A histidine on a short strand stood out in the middle of this site, which also took in nearby helices and several charged side chains. It belonged to the target, a DUF465 domain-containing protein from Caulobacterales, against which variants of an 89-residue minibinder were ranked. Every structure and binding outcome here came from prediction, with nothing measured.

Target sequence: MDKAELNRVVERHKAEHEALNERLEALRSGKLHVGSRADDGSVQDETHVHISELERLKQWLAENVARYEALLGA

Starting binder: SEEAWREAAEAGEELKKILERDFGLKVKEIPFRLFAPKNGRNVIGIIAILEDGRRLVAVMVGDTLQSVKILKPSEDPYAVAYEFVSQVR

Co-folded model of the target and the binder:
């Protein structure tokens, strides 16, 4: 992967990380709720599960950016 | 609340009717719903799977379809649903 391609990947990860901040804030503040269909047809609140999943994705993106920037700045 | 999630379930059933009647699209299932309270109303985002396997995002307020998009395979349903719900005033 050349430096130009790596820079584009870094910028995409940073943009995704920022977008996740906005979604996490909406979920944490109660402005947005997420639910899934249970077997009985009811909708179950899974907002906390979704927050946890997005926090893991956000951390993964930050770790990748750090790795890629080290390669770029080395 | 339980009332908001019942409303979200009802919006899903109404969406299925609208999609079949007006768009010729058959919904296989609705695995996920979002809601955002705005101005005393609940804005309901719906992530559906069509019988032909495509994914669809729609936004409902009451019985009214506000927006709808059939997703490309590369699109994240939650990101699209969040964006569409956020655009409703």
């Amino acid at each position: 992967m050349d430096k130009a391609e790596l820079n584009r990947v870094v910028e995409r990860h940073k943009a995704e990380h920022e977008a996740l901040n906005e979604r996490l804030e909406a979920l944490r503040s109660g402005k947005l709720h997420v639910g899934s269909r249970a077997d009985d047809g009811s909708v179950q609140d899974e907002t906390h599960v979704h927050i946890s999943e997005l926090e893991r994705l956000k951390q993964w993106l930050a770790e990748n950016v750090a790795r890629y920037e080290a390669l770029l700045g080395a | 609340s339980e009332e908001a999630w019942r409303e979200a379930a009802e919006a899903g059933e109404e969406l299925k009717k609208i999609l079949e009647r007006d768009f010729g699209l058959k919904v296989k299932e609705i695995p996920f719903r979002l809601f955002a309270p705005k101005n005393g109303r609940n804005v309901i985002g719906i992530i559906a799977i069509l019988e032909d396997g495509r994914r669809l995002v729609a936004v409902m307020v009451g019985d009214t379809l506000q927006s709808v998009k059939i997703l490309k395979p590369s699109e994240d349903p939650y990101a699209v649903a969040y964006e569409f719900v956020s655009q409703v005033r």

In the starting model, the binder's first strand and the loop before it paired with the target backbone at His33, Gly35 and Arg37. Trp5 reached the target from the binder's first helix, and Tyr78 and Tyr82 from its second. All swaps below were in the binder.

## Round 1: positions 35 and 79

Swapping phenylalanine 35 to glutamine and alanine 79 to tryptophan was strongly disfavored by the calculation, relative to the start. Binder Phe35 had rested against target His33 and bonded to its backbone, while Ala79, on the binder's second helix, grazed target Arg23. The variant could not be placed reliably, and either swap could have been responsible.

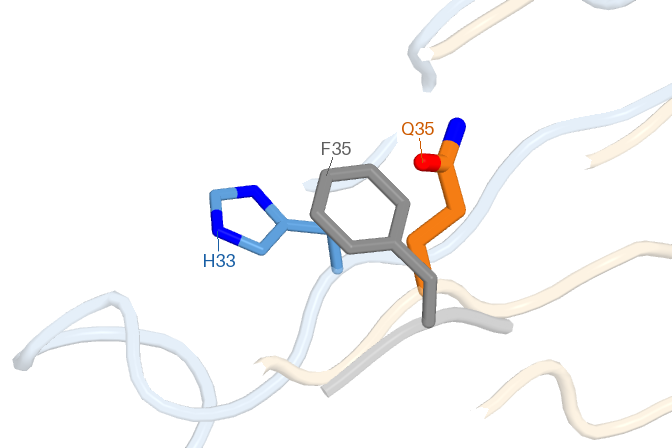
Phenylalanine 35 to glutamine near target His33, overlaid on the earlier pose, with the old side chain gray, the new one orange and the target blue. Only one of the repeated predictions is pictured each time, with dashes for its possible hydrogen bonds; a bond that most other predictions lack is treated as absent in the text.

## Round 2: position 86

Serine 86 to lysine was predicted to stabilize the complex and gave the best design so far. The serine, on the second helix, had made no lasting contact. The longer, positive lysine lay against target Glu22 and formed a salt bridge with it, the likely source of the gain. Binder Tyr82 also picked up contacts with target Glu22 and Ala26.

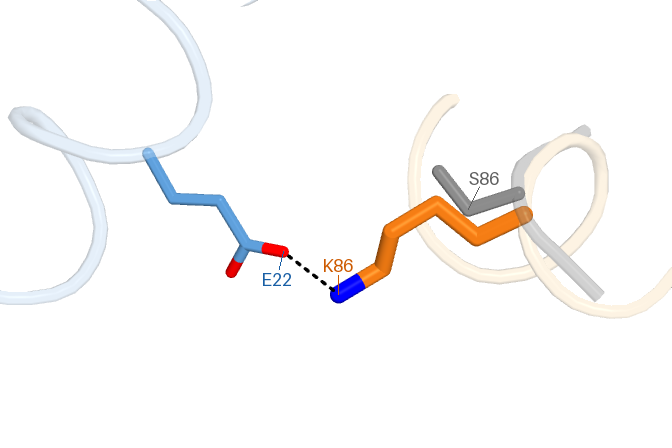
Serine 86 to lysine, with target Glu22.

## Round 3: position 5

Tryptophan 5 to leucine was predicted to destabilize the complex severely. The tryptophan had covered target His33, Val34, Gly35, Val43 and Asp45, hydrogen bonding to the last. With leucine, no dependable binding geometry emerged, probably because it could neither span that surface nor donate the bond.

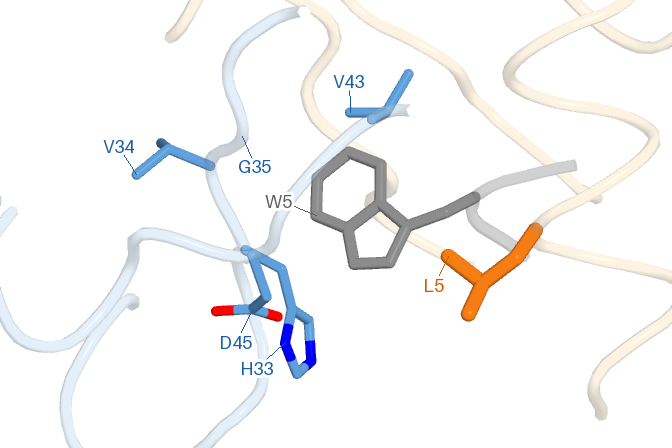
Tryptophan 5 to leucine, overlaid on the earlier pose, with target His33, Val34, Gly35, Val43 and Asp45.

## Round 4: positions 9 and 32

Alanine 9 to glutamate with phenylalanine 32 to serine left the prediction about level, and neither was kept. On the first helix, glutamate replaced a faint contact with target Val43 by a salt bridge to target Arg37. On the strand, serine traded packing against target Ser36 for a hydrogen bond to the backbone of target Gly35. The effects may have been small or may have cancelled.

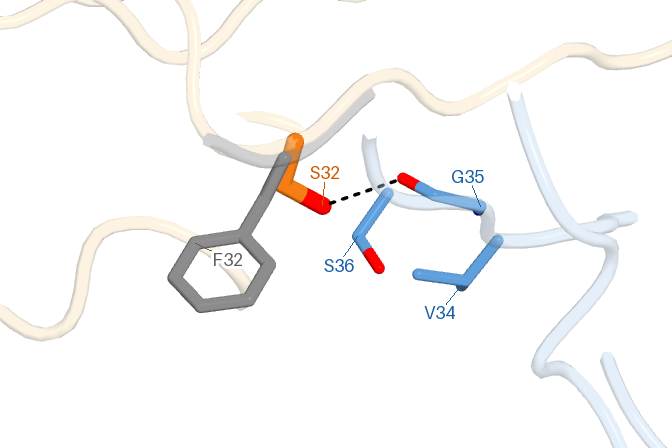
Phenylalanine 32 to serine, with target Val34, Gly35 and Ser36.

## Round 5: position 82

The calculation was indifferent to tyrosine 82 to phenylalanine, so tyrosine stayed. Both rings sat against target Glu22, Arg23, Ala26 and Leu32, suggesting that the hydroxyl added little.

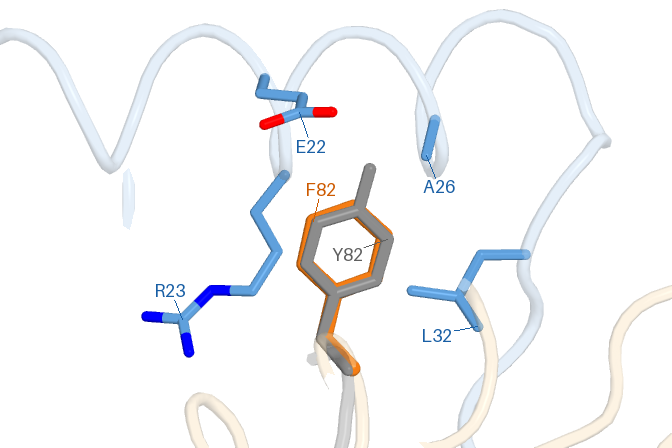
Tyrosine 82 to phenylalanine, with target Glu22, Arg23, Ala26 and Leu32.

## Round 6: position 35

Phenylalanine 35 to aspartate was heavily disfavored by the calculation. Phenylalanine had engaged target His33 through both ring and backbone, whereas the variant had no trustworthy placement. Aspartate is charged and a poor strand former, so it plausibly upset the pairing between the chains.

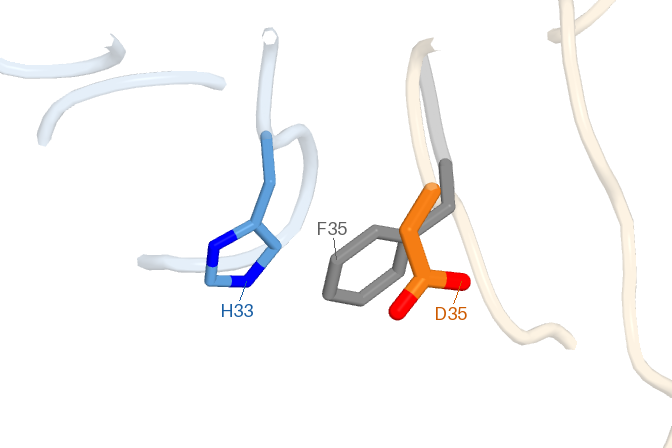
Phenylalanine 35 to aspartate, overlaid on the earlier pose, with target His33.

## Round 7: positions 32 and 35

Together, phenylalanine 32 to lysine and phenylalanine 35 to valine were favored by the calculation, and both entered the best design so far. Binder Lys32 kept the contact with target Ser36 and added a salt bridge to target Glu46. Valine, which suits strands, held the backbone bond to target His33 but gave up the side-chain packing, which binder Pro37 now supplied. Binder Tyr82 gained a hydrogen bond to target Glu22, while binder Leu34 lost touch with target Val34. Neither swap could be credited alone.

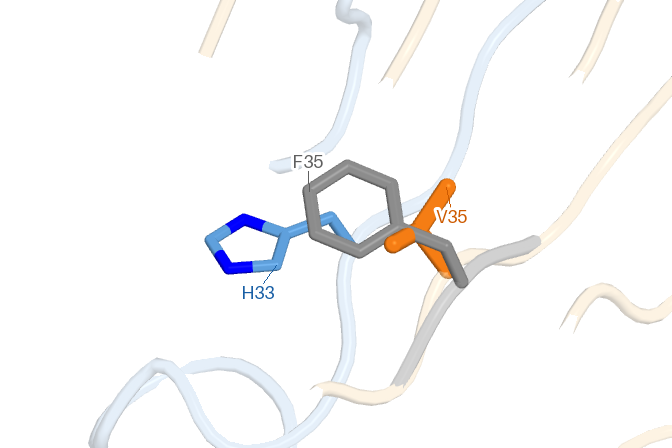
Phenylalanine 35 to valine, with target His33.

## Round 8: position 86

Lysine 86 to leucine was predicted to destabilize the complex. The salt bridge to target Glu22 disappeared, and leucine found no steady partner. Like the earlier comparison with serine, this suggested that the position needed reach and a positive charge.

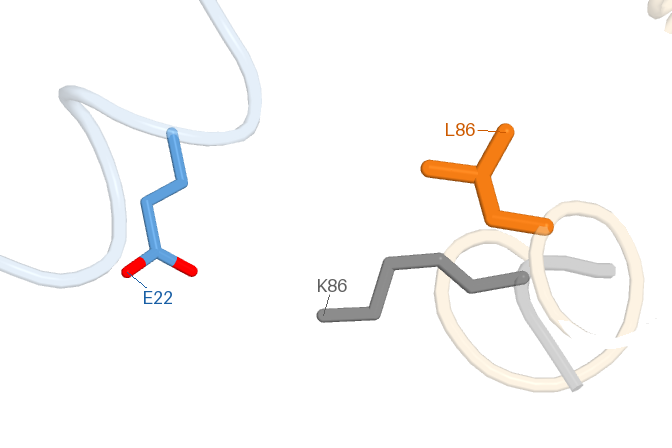
Lysine 86 to leucine, with target Glu22.

## Round 9: position 9

Alanine 9 to serine made no appreciable difference to the prediction and was not kept. Both small side chains only brushed target Val43, apparently leaving the hydroxyl little to do.

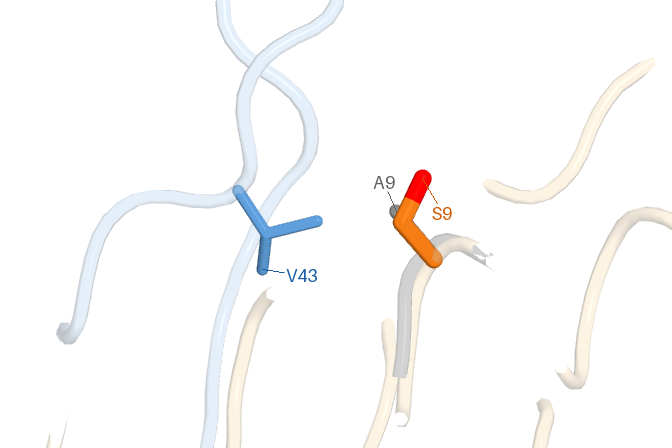
Alanine 9 to serine, with target Val43.

## Round 10: positions 37 and 79

Proline 37 to leucine, paired with alanine 79 to threonine, was disfavored by the calculation. The proline had leaned on target His33 from the binder's strand, but leucine merely skimmed target Lys31. Threonine, like alanine, hardly reached target Arg23. Binder Tyr78 also lost contact with target Val34, and binder Tyr82 its hydrogen bond to target Glu22. Uncovering the histidine was a plausible cost, though the swaps were not separated.

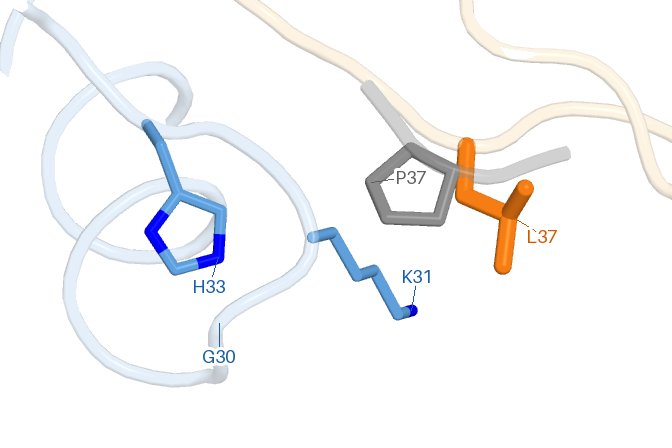
Proline 37 to leucine, with target Gly30, Lys31 and His33.

## Round 11: position 82

With tyrosine 82 to aspartate, the complex was predicted to be greatly destabilized. The ring had lain across target Glu22, Arg23, Ala26 and Leu32, whereas aspartate made only glancing contact with the arginine and leucine. It probably left this patch uncovered while bringing negative charge near the glutamate. Farther away, binder Pro31 lost its backbone bond to target Arg37.

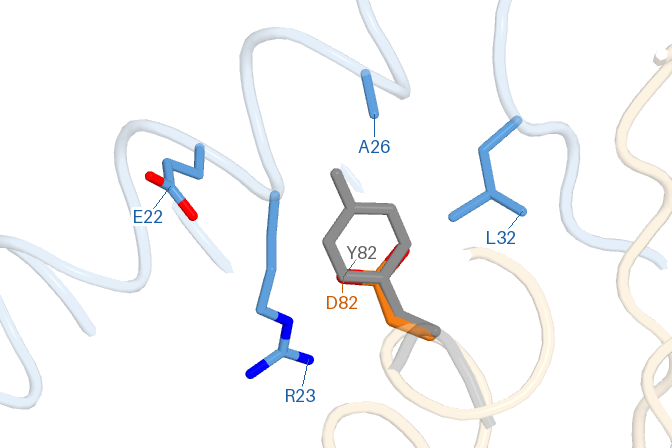
Tyrosine 82 to aspartate, with target Glu22, Arg23, Ala26 and Leu32.

## Round 12: positions 31 and 32

Proline 31 to asparagine and lysine 32 to arginine were jointly disfavored by the calculation. Arginine reproduced the lysine's packing on target Ser36 and its salt bridge to target Glu46. Asparagine, in the loop before the strand, lost the proline's backbone bond to target Arg37. That made it the likelier cause, although this round did not isolate it.

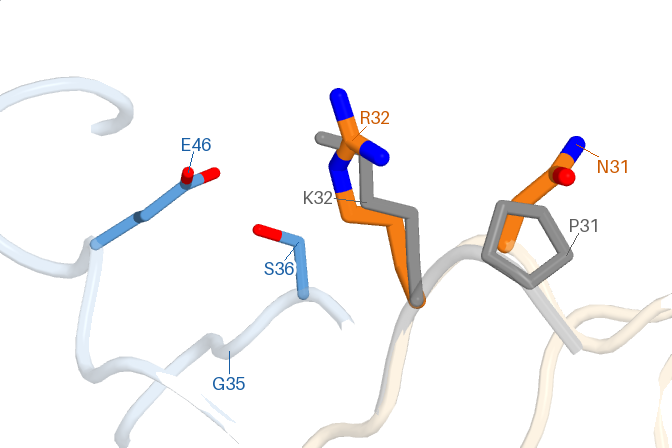
Proline 31 to asparagine and lysine 32 to arginine, with target Gly35, Ser36 and Glu46.

## Round 13: position 33

Arginine 33 to phenylalanine was predicted to stabilize the complex and joined the best design so far. This strand position kept its backbone bond to target Gly35 and its contact with target Val43, and the ring now also lay against target Arg37. Putting a flat, neutral face beside that arginine in place of a like charge probably helped. Binder Ile30 gained a backbone hydrogen bond to target Arg37 and binder Leu34 returned to target Val34, though binder Tyr82 lost its bond to target Glu22.

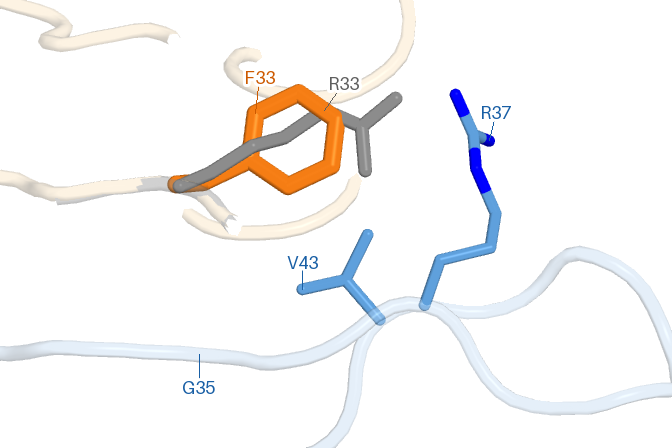
Arginine 33 to phenylalanine, with target Gly35, Arg37 and Val43.

## Round 14: position 31

Proline 31 to isoleucine was disfavored by the calculation. Isoleucine scarcely met target Gly35 and Ser36, and the backbone bonds from binder positions 30 and 31 to target Arg37 vanished. So did the hydrogen bonds from binder Trp5 to target Asp45 and from binder Lys32 to target Ser36. A new salt bridge between binder Glu13 and target Arg37 did not compensate. Proline's rigidity may have held the loop in shape for pairing, which would also fit the asparagine result.

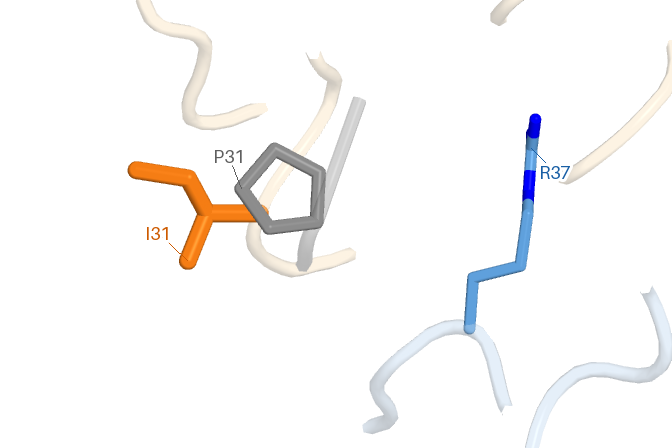
Proline 31 to isoleucine, with target Arg37.

## Round 15: position 13

Glutamate 13 to aspartate was neutral in the calculation and was set aside. The glutamate, on the first helix, had only just reached target Arg37, and the shorter aspartate made no consistent contact. There seemed to be little to lose here.

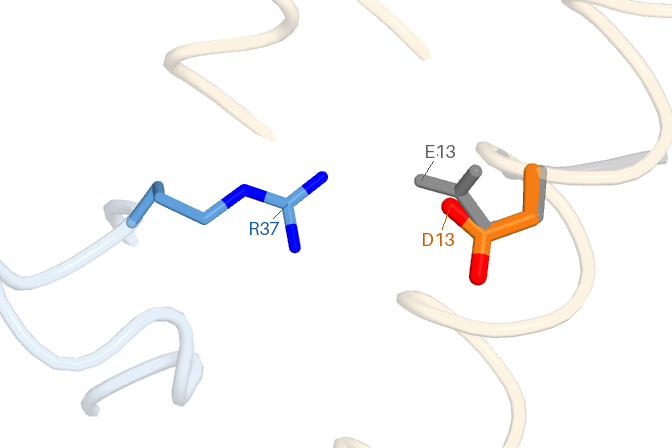
Glutamate 13 to aspartate, with target Arg37.

## Round 16: position 82

Tyrosine 82 to phenylalanine, now tried in the newer design, again left predicted stability about the same, and tyrosine remained. The contacts with target Glu22, Arg23, Ala26 and Leu32 all survived. Set beside the aspartate result, this pointed to the ring as the useful part.

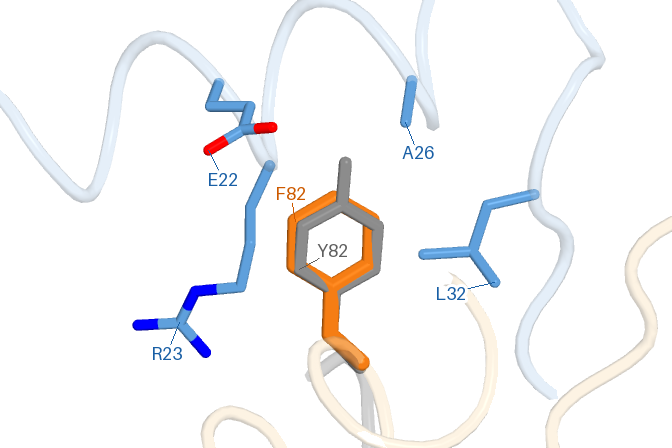
Tyrosine 82 to phenylalanine, beside target Glu22, Arg23, Ala26 and Leu32.

## Round 17: position 35

Valine 35 to tyrosine was neither favored nor disfavored by the calculation, so valine stayed. Tyrosine kept the backbone bond to target His33 and added packing against it. The extra contact may have been redundant, since binder Pro37 already covered that histidine.

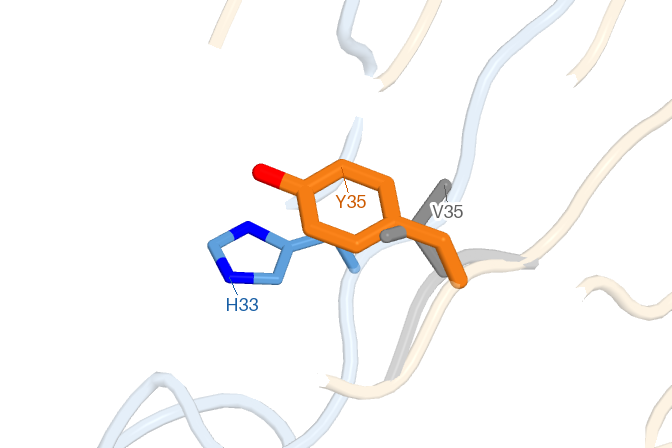
Valine 35 to tyrosine, with target His33.

## Round 18: position 78

After tyrosine 78 to aspartate, the prediction was essentially unchanged, and the swap was not kept. Aspartate still met target His50 from the second helix but no longer reached target Val34. Binder Lys32 shifted onto that valine, giving up target Ser36 and Glu46, and binder Tyr82 regained its hydrogen bond to target Glu22. The contacts did not make clear why the losses were tolerated.

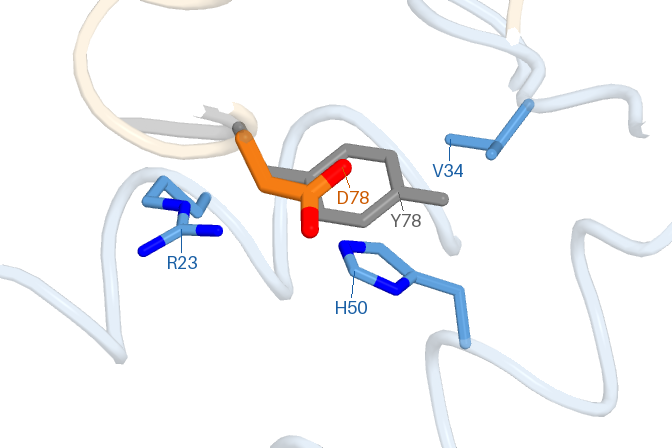
Tyrosine 78 to aspartate, with target Arg23, Val34 and His50.

## The final design

The best design overall came from round 13 and carried four swaps: phenylalanine 32 to lysine, arginine 33 to phenylalanine, phenylalanine 35 to valine and serine 86 to lysine. The calculation strongly favored it over the start and modelled its interface with confidence.

Final binder: SEEAWREAAEAGEELKKILERDFGLKVKEIPKFLVAPKNGRNVIGIIAILEDGRRLVAVMVGDTLQSVKILKPSEDPYAVAYEFVKQVR

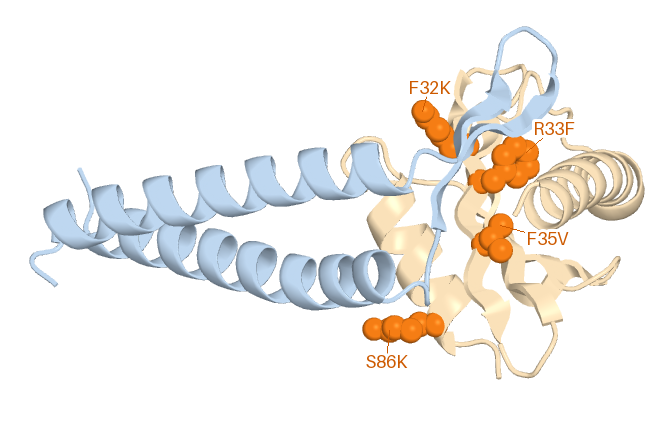
The whole final complex, with the target pale blue, the binder pale orange and the side chains that differ from the start as orange spheres.

## What this target wanted

The predictions favored a binder strand paired with the target backbone from His33 to Arg37, supported by two aromatic anchors: tryptophan at binder position 5, and tyrosine or phenylalanine at 82. Along the binder's pairing segment, they preferred proline at 31, phenylalanine at 33 and a hydrophobic or aromatic strand former at 35. Lysine at binder position 86 complemented target Glu22. A positive side chain at binder position 32 and proline at 37 also looked useful, though that evidence came only from paired swaps.

Binder positions 9, 13 and 78 tolerated the swaps tried without benefit. By these predictions, the changes to avoid in the binder were replacing either anchor with a smaller, nonaromatic residue, putting aspartate at 35, giving up Pro31 and removing the charge at 86.